# A nanobody on the helices of a MarR family regulator

The binder covers a helical surface of a MarR family winged helix-turn-helix transcriptional regulator from Traorella, where aromatic and aliphatic side chains lie among polar and charged ones. All structures and binding effects here are computed predictions, not measurements.

Target sequence: MKHIILVLKELNQALEHDAKENMKILDLTPSQSFTLDYLLSQDSNVYATQLHEVFKISKSAISSILKGLKNKGYLKLENSSEDERKKIIILTDKAYQAKNKVHACLIQLHKNLCLEIPENEMEICKHTLLMMLENINNRRDKNDKNTAFTSETI

Starting nanobody: DVQLVESGGGLVQPGGSLRLSCAYSGSGVVLLSADWYRQAPGKERELVAGIRVEFFELADSTNYADSVKGRFTISRDSAKNTVYLQMNSLKPEDTAVYYCNALLVDGVDDYNYWGQGTQVTVSS

Structure prediction before any mutation:
Amino acid sequence: MKHIILVLKELNQALEHDAKENMKILDLTPSQSFTLDYLLSQDSNVYATQLHEVFKISKSAISSILKGLKNKGYLKLENSSEDERKKIIILTDKAYQAKNKVHACLIQLHKNLCLEIPENEMEICKHTLLMMLENINNRRDKNDKNTAFTSETI
Amino acid sequence: DVQLVESGGGLVQPGGSLRLSCAYSGSGVVLLSADWYRQAPGKERELVAGIRVEFFELADSTNYADSVKGRFTISRDSAKNTVYLQMNSLKPEDTAVYYCNALLVDGVDDYNYWGQGTQVTVSS
Repeated sequence: MKHIILVLKELNQALEHDAKENMKILDLTPSQSFTLDYLLSQDSNVYATQLHEVFKISKSAISSILKGLKNKGYLKLENSSEDERKKIIILTDKAYQAKNKVHACLIQLHKNLCLEIPENEMEICKHTLLMMLENINNRRDKNDKNTAFTSETI
Repeated sequence: DVQLVESGGGLVQPGGSLRLSCAYSGSGVVLLSADWYRQAPGKERELVAGIRVEFFELADSTNYADSVKGRFTISRDSAKNTVYLQMNSLKPEDTAVYYCNALLVDGVDDYNYWGQGTQVTVSS
């Protein structure tokens, strides 16, 4: 039986590989696809800085993802009139036209991951993973004056 | 080939229960959302319940018409490619043909499918 840490690392690597293959049809990276799907699910405009809290990744990783989406025509970044350091994310028509395809790719990724796993077991698993995440975050909060780098990948 | 098949309608006494099923099939077909509508004779079709498949939320998003809240529950079983409408505490005014509408993605294209309808009759 493998140690839980090794299982988590191998699962993440396998999932990233599967996501990359599944999302080739979109001509988007997995990180770009997850971010675009999130933005399309929001009722209002999102500030770029808010994505740091949502995805728990560095501001530089967020900037790279947004630059990629902008270059591919999915969004524009506009400076806030109130604070030039805050950028507002504006989705384009291309983004809205891709909404259903992007969302379907993410749903399929989840379905592939959970194939033939009972729903009650998946709920227990999610709860346990969230508890493990909380344990690590509590440790980082106690050392928050020492910069702790969060994972930049999903 | 994408197929959408409804079932579960029938005759039931007031206060009884029925469970409608909306099964979809097709290689690689992904459900994004489904709605149950109903249409009584001489009336316009009305939305009864909807479910939206979520990715960033723990549970799917659901909505209900005021007339059925607390009595009807929409759900899905992704392993069975089926959307359900559990109808409890049925009343004569729930008598109608019930239709499933499903937003499905097959490869790069998305489209709405309608079922043929299933009759629900609530009477003594």

Numbering runs sequentially along each chain, without an antibody scheme. Residues belong to the binder unless marked as the target's.

At the start, V30 and L32 of CDR1 lie along the helix spanning target N100 to Q108. In CDR2, V53 makes a backbone hydrogen bond to target H103, while F55 and F56 together cover target F34, D37, Y38, F55 and L106. In CDR3, V105 meets target N100 and A104, V108 touches target I25, and D110 hydrogen-bonds to target N100. Each design is built on the current lead, initially this sequence.

## The CDR2 aromatics and the loop margins

Design 1 makes V29->I, F56->W and V108->T. The predicted verdict is greatly improved binding. W56 keeps the phenylalanine's partners, adds target F34 and hydrogen-bonds to target D37. An indole offers a broad face and an NH donor, which plausibly suits an aromatic patch containing a carboxylate. T108 adds target K101 to its contact with target I25, and I29 still only grazes target K111. No substitution is isolated, and all three carry forward as the current lead.

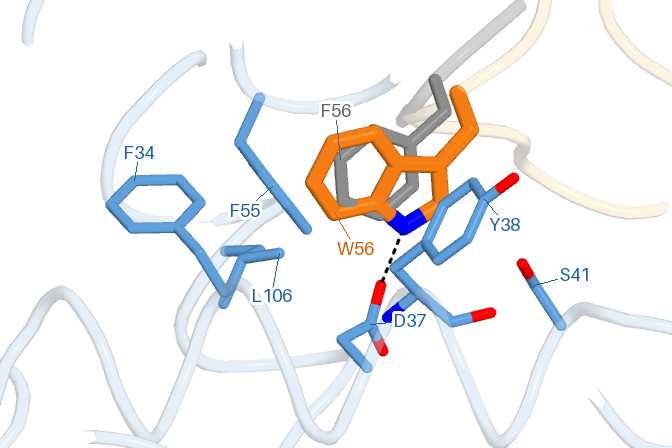
F56->W, old side chain gray and new orange, with target F34, D37, Y38, F55 and L106 in blue. In every panel, a dashed line is a polar contact in that particular model; the text goes by what most predictions agree on, which may be fewer bonds.

Design 2 makes G28->N, S33->A and Y111->S. Per the model, binding moves neither up nor down appreciably. Position 28 gives up a faint contact with target Q108, and the other two have no stable partner before or after, which probably explains the indifference. The current lead stays.

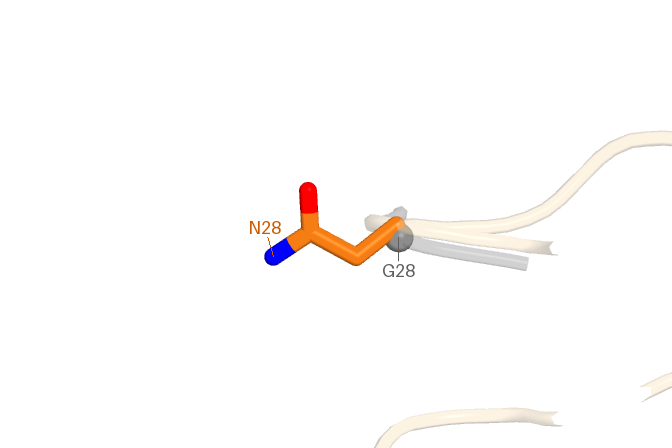
G28->N, with no target residue near enough to draw.

Under F55->Y, W56->F and T108->V, design 3 is expected to have a weaker interface. Y55 takes over the hydrogen bond to target D37, while F56 leaves the aromatic patch for target L109, H110 and L113. V108 gains a backbone hydrogen bond to target K101 and E57 a salt bridge to target K126, but V30 loses target Q108. The new polar contacts apparently do not compensate for the rearranged packing.

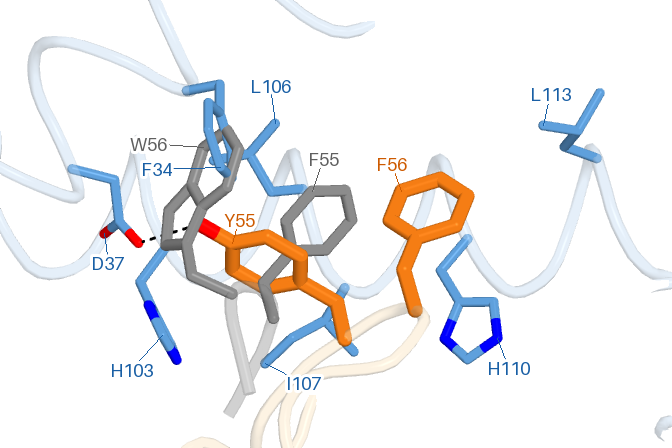
W56->F and F55->Y, the old binder laid onto the new pose, near target F34, D37, H110 and L113.

Design 4 combines L31->Q, F55->L and W56->F. The computed verdict is sharply reduced binding. L55 holds target L106 but loses target F34 and I107. F56 stays on the aromatic patch, without target L106 or the bond to target D37. Position 31 remains marginal, so the two smaller CDR2 side chains are the likelier cause.

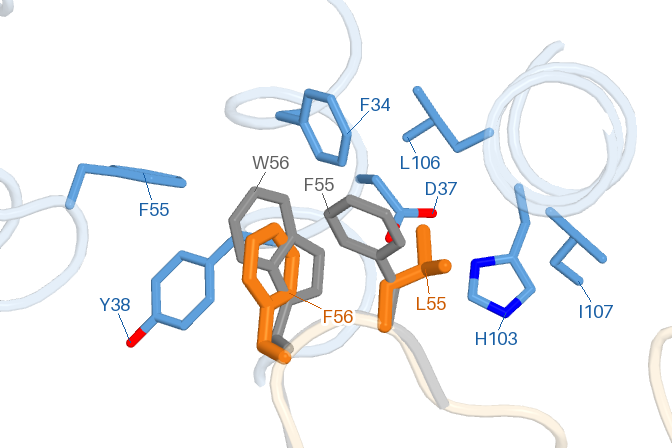
W56->F and F55->L beside target F34, D37, Y38, L106 and I107.

## CDR1 and CDR3 along the target helix

After L32->N, L103->I and D110->N in design 5, modelled binding moves far downward. No reliable pose emerges, so the new contacts are unknown. In the current lead, L32 rests against target N100, H103 and A104. A polar amide may fit that spot poorly, though the other substitutions could contribute.

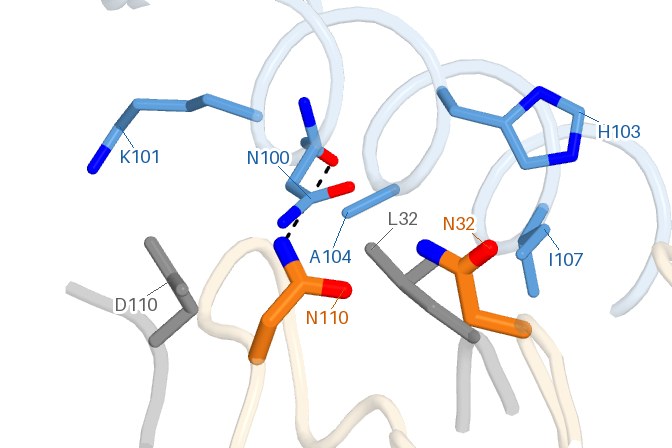
L32->N and D110->N with target N100, K101, H103 and A104.

Under G28->D, L103->I and D110->S, the predicted interface of design 6 becomes weaker. S110 preserves both the packing and the hydrogen bond with target N100, I103 remains at the fringe, and D28 has no lasting partner. These nearly unchanged contacts do not explain the decline.

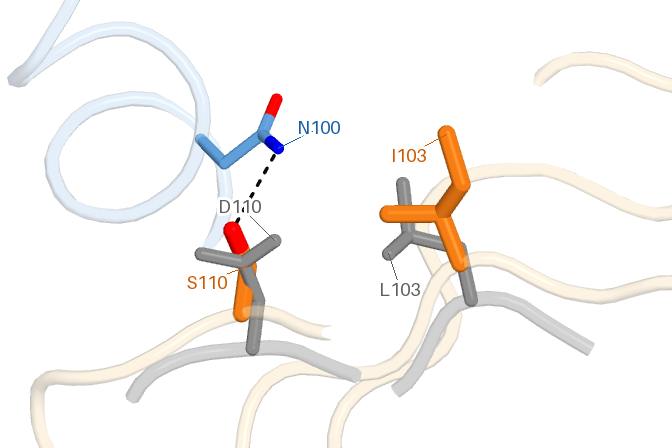
D110->S and L103->I beside target N100.

Design 7 makes V30->G, L31->V and G107->R. The model's verdict is much poorer binding. Glycine removes the side chain that lies against target A104, I107 and Q108, and W56 also loses target L106. V31 and R107 only skim the surface. Lost packing at position 30, perhaps with a more flexible loop, is a reasonable explanation.

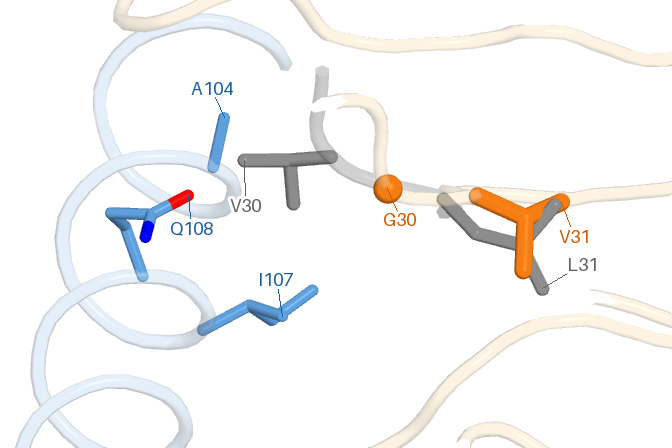
V30->G and L31->V near target A104, I107 and Q108.

Design 8 brings L32->F, F55->L and D110->Y. Predicted binding drops steeply. F32 and Y110 touch more of the helix, but the hydrogen bond to target N100 disappears and L55 loses target F34. V30 trades target A104 and Q108 for target K111, W56 loses target L106, and R52 approaches the like-charged target K99. The added bulk may displace neighbouring contacts.

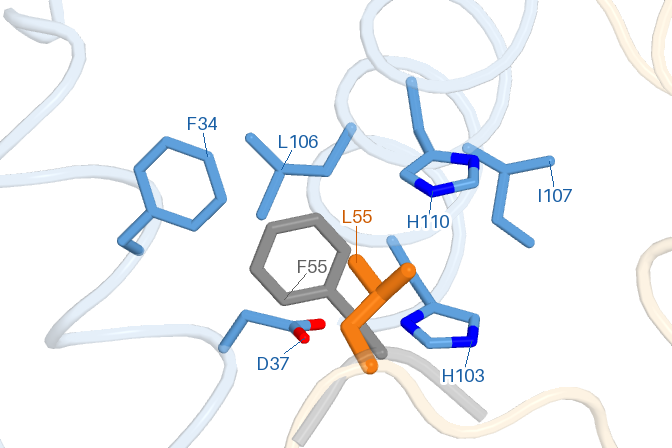
F55->L among target F34, H103, L106 and I107.

With G28->H, L32->I and V105->L, design 9 has a far weaker computed interface. I32 retains target N100 and A104 but loses target H103. L105 meets target A104 as valine does, and H28 finds no regular partner. Isoleucine branches closer to the backbone and may fit less well, although this small contact change hardly accounts for so large a loss.

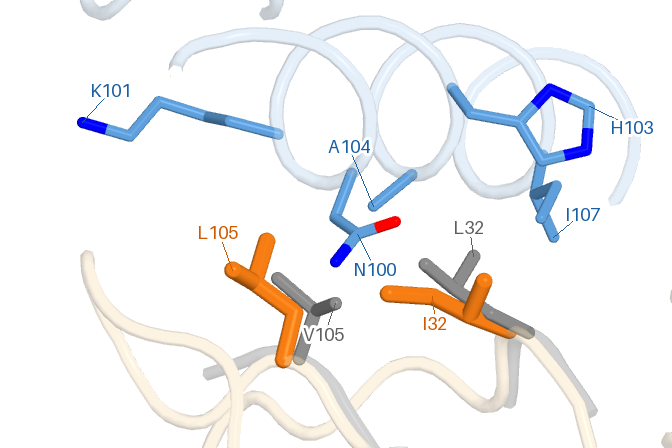
L32->I and V105->L near target N100, H103 and A104.

## Around position 55 of CDR2

Design 10 makes G28->K, F55->H and G107->K. The predicted verdict is strongly reduced binding. H55 hydrogen-bonds to target D37 but gives up target F34 and I107. W56 loses packing against target D37 and L106, T108 loses target I25, and neither lysine settles on the target. As in design 3, a polar ring at position 55 may disturb its neighbour by engaging target D37.

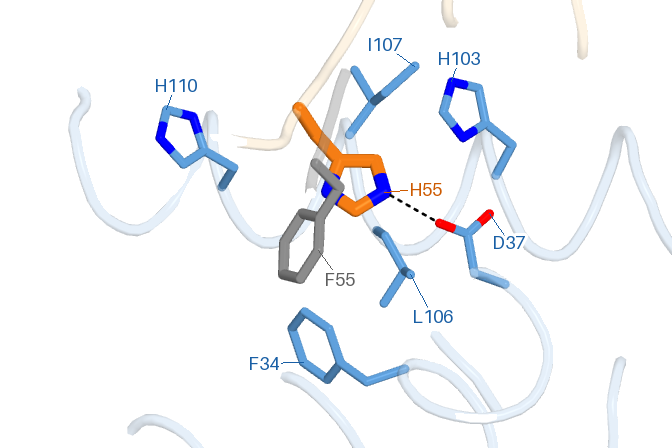
F55->H beside target F34, D37, L106 and I107.

After V30->M, V53->L and F55->V in design 11, modelled binding falls far below the current lead. M30 and L53 keep their predecessors' partners, while V55 exchanges target I107 for target H103. The cost may lie in unchanged residues: L32 loses target H103, and W56 no longer packs against target D37 or L106.

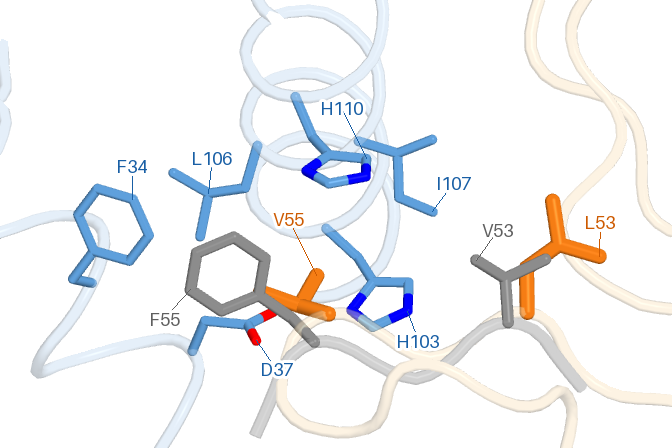
F55->V and V53->L near target F34, H103, L106 and I107.

## Position 105 of CDR3 and the neighbouring loops

Under G28->N, L58->P and V105->F, the interface of design 12 is predicted to become stronger. Valine reaches only target A104, whereas F105 also spans target I25 and K101, and T108 relinquishes target I25. I29 gains a backbone hydrogen bond to target K111. N28 only brushes target Q108, and position 58 still has no stable contact. The ring plausibly helps by covering nonpolar surface, though proline could also shape CDR2. All three substitutions enter the current lead.

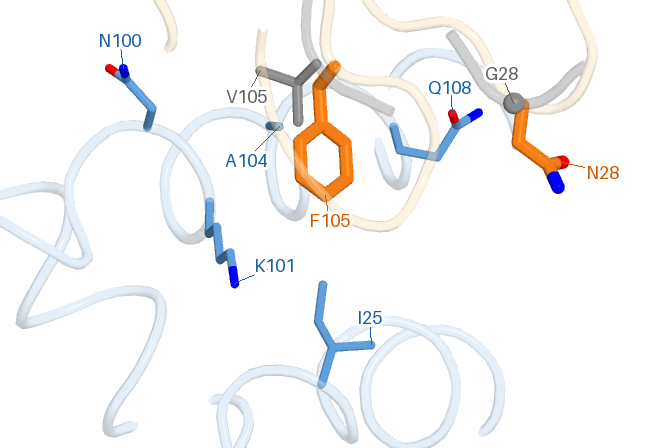
V105->F and G28->N with target I25, K101, A104 and Q108.

Design 13 makes W56->V, F105->W and G107->E. The computed verdict is greatly reduced binding. V56 reaches only target Y38 and F55, losing target F34, L106 and the bond to target D37. W105 swaps target I25 for target N100, and E107 has no settled contact. Framework N81 loses a hydrogen bond to target K111, and D77 nears the like-charged target E119. Several losses probably add up.

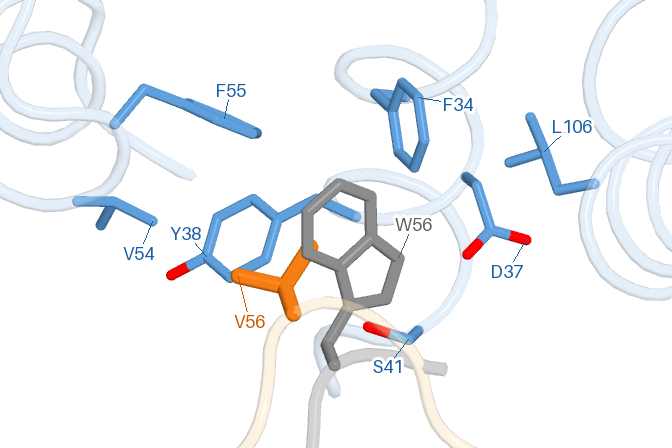
W56->V beside target F34, D37, Y38, F55 and L106.

Design 14 combines L31->Y, L103->D and F105->L. Per the model, binding moves sharply downward. The pose is too uncertain to assign contacts. Removing the ring that covers target I25, K101 and A104 may matter, as may placing a charge at the formerly hydrophobic position 103.

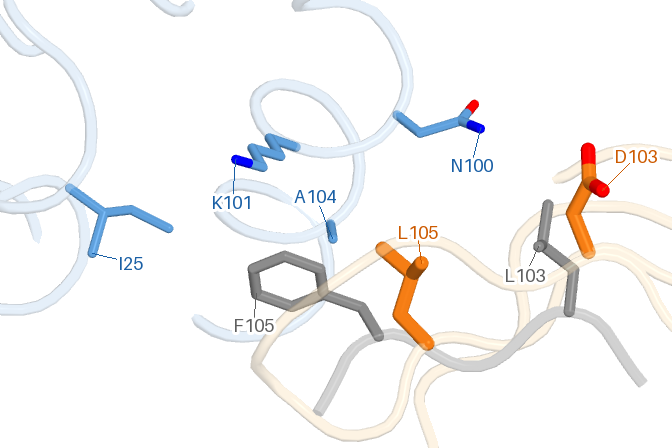
F105->L and L103->D with target I25, N100, K101 and A104.

Under L31->Y, F55->L and F105->Y, design 15 has a weaker predicted interface. Y105 loses target I25, L55 trades target F34 for target H103 and I107, and Y31 stays peripheral. I29 loses its bond to target K111, and W56 its packing against target D37 and L106. Both phenylalanines seem to fit better than their replacements, but their effects cannot be separated.

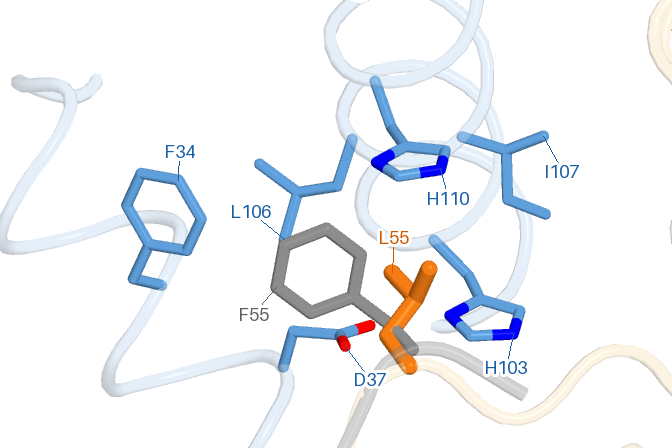
F55->L near target F34, D37, H103, L106 and I107.

## The whole interface

Design 12 is the best overall, with a confidently modelled interface and far better predicted binding than the start. It carries G28->N, V29->I, F56->W, L58->P, V105->F and V108->T.

Final sequence: DVQLVESGGGLVQPGGSLRLSCAYSGSNIVLLSADWYRQAPGKERELVAGIRVEFWEPADSTNYADSVKGRFTISRDSAKNTVYLQMNSLKPEDTAVYYCNALLFDGTDDYNYWGQGTQVTVSS

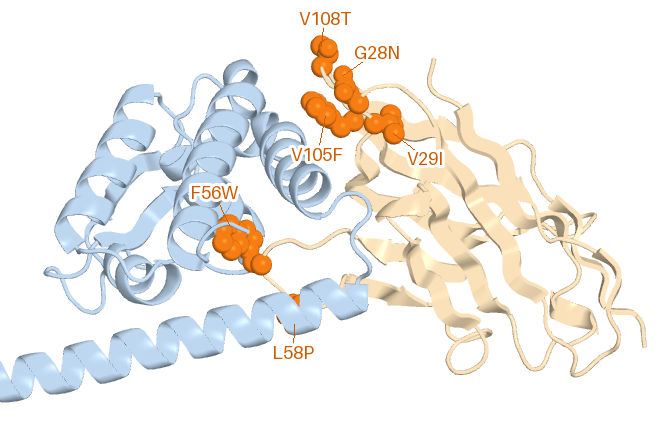
The final complex, target pale blue and binder pale orange, with side chains that differ from the start as orange spheres.

## What this target wants

Because substitutions come in groups, the preferences at single positions are inferences. The predictions favor an aromatic pair in CDR2: nonpolar F55 against target F34 and L106, and W56 covering the aromatic patch while hydrogen-bonding to target D37. Along the helix they favor the modest aliphatic side chains of V30 and L32, with F105 bridging to target I25. Hydrogen bonds complete the interface, from V53 to target H103, D110 to target N100, and I29 and N81 to target K111.

The predictions argue against shrinking position 56, putting polar rings or aliphatic residues at 55, stripping the side chain from 30, or changing the shape or polarity of L32 and F105. They also disfavor new contacts gained at the expense of a neighbour's packing, especially that of W56.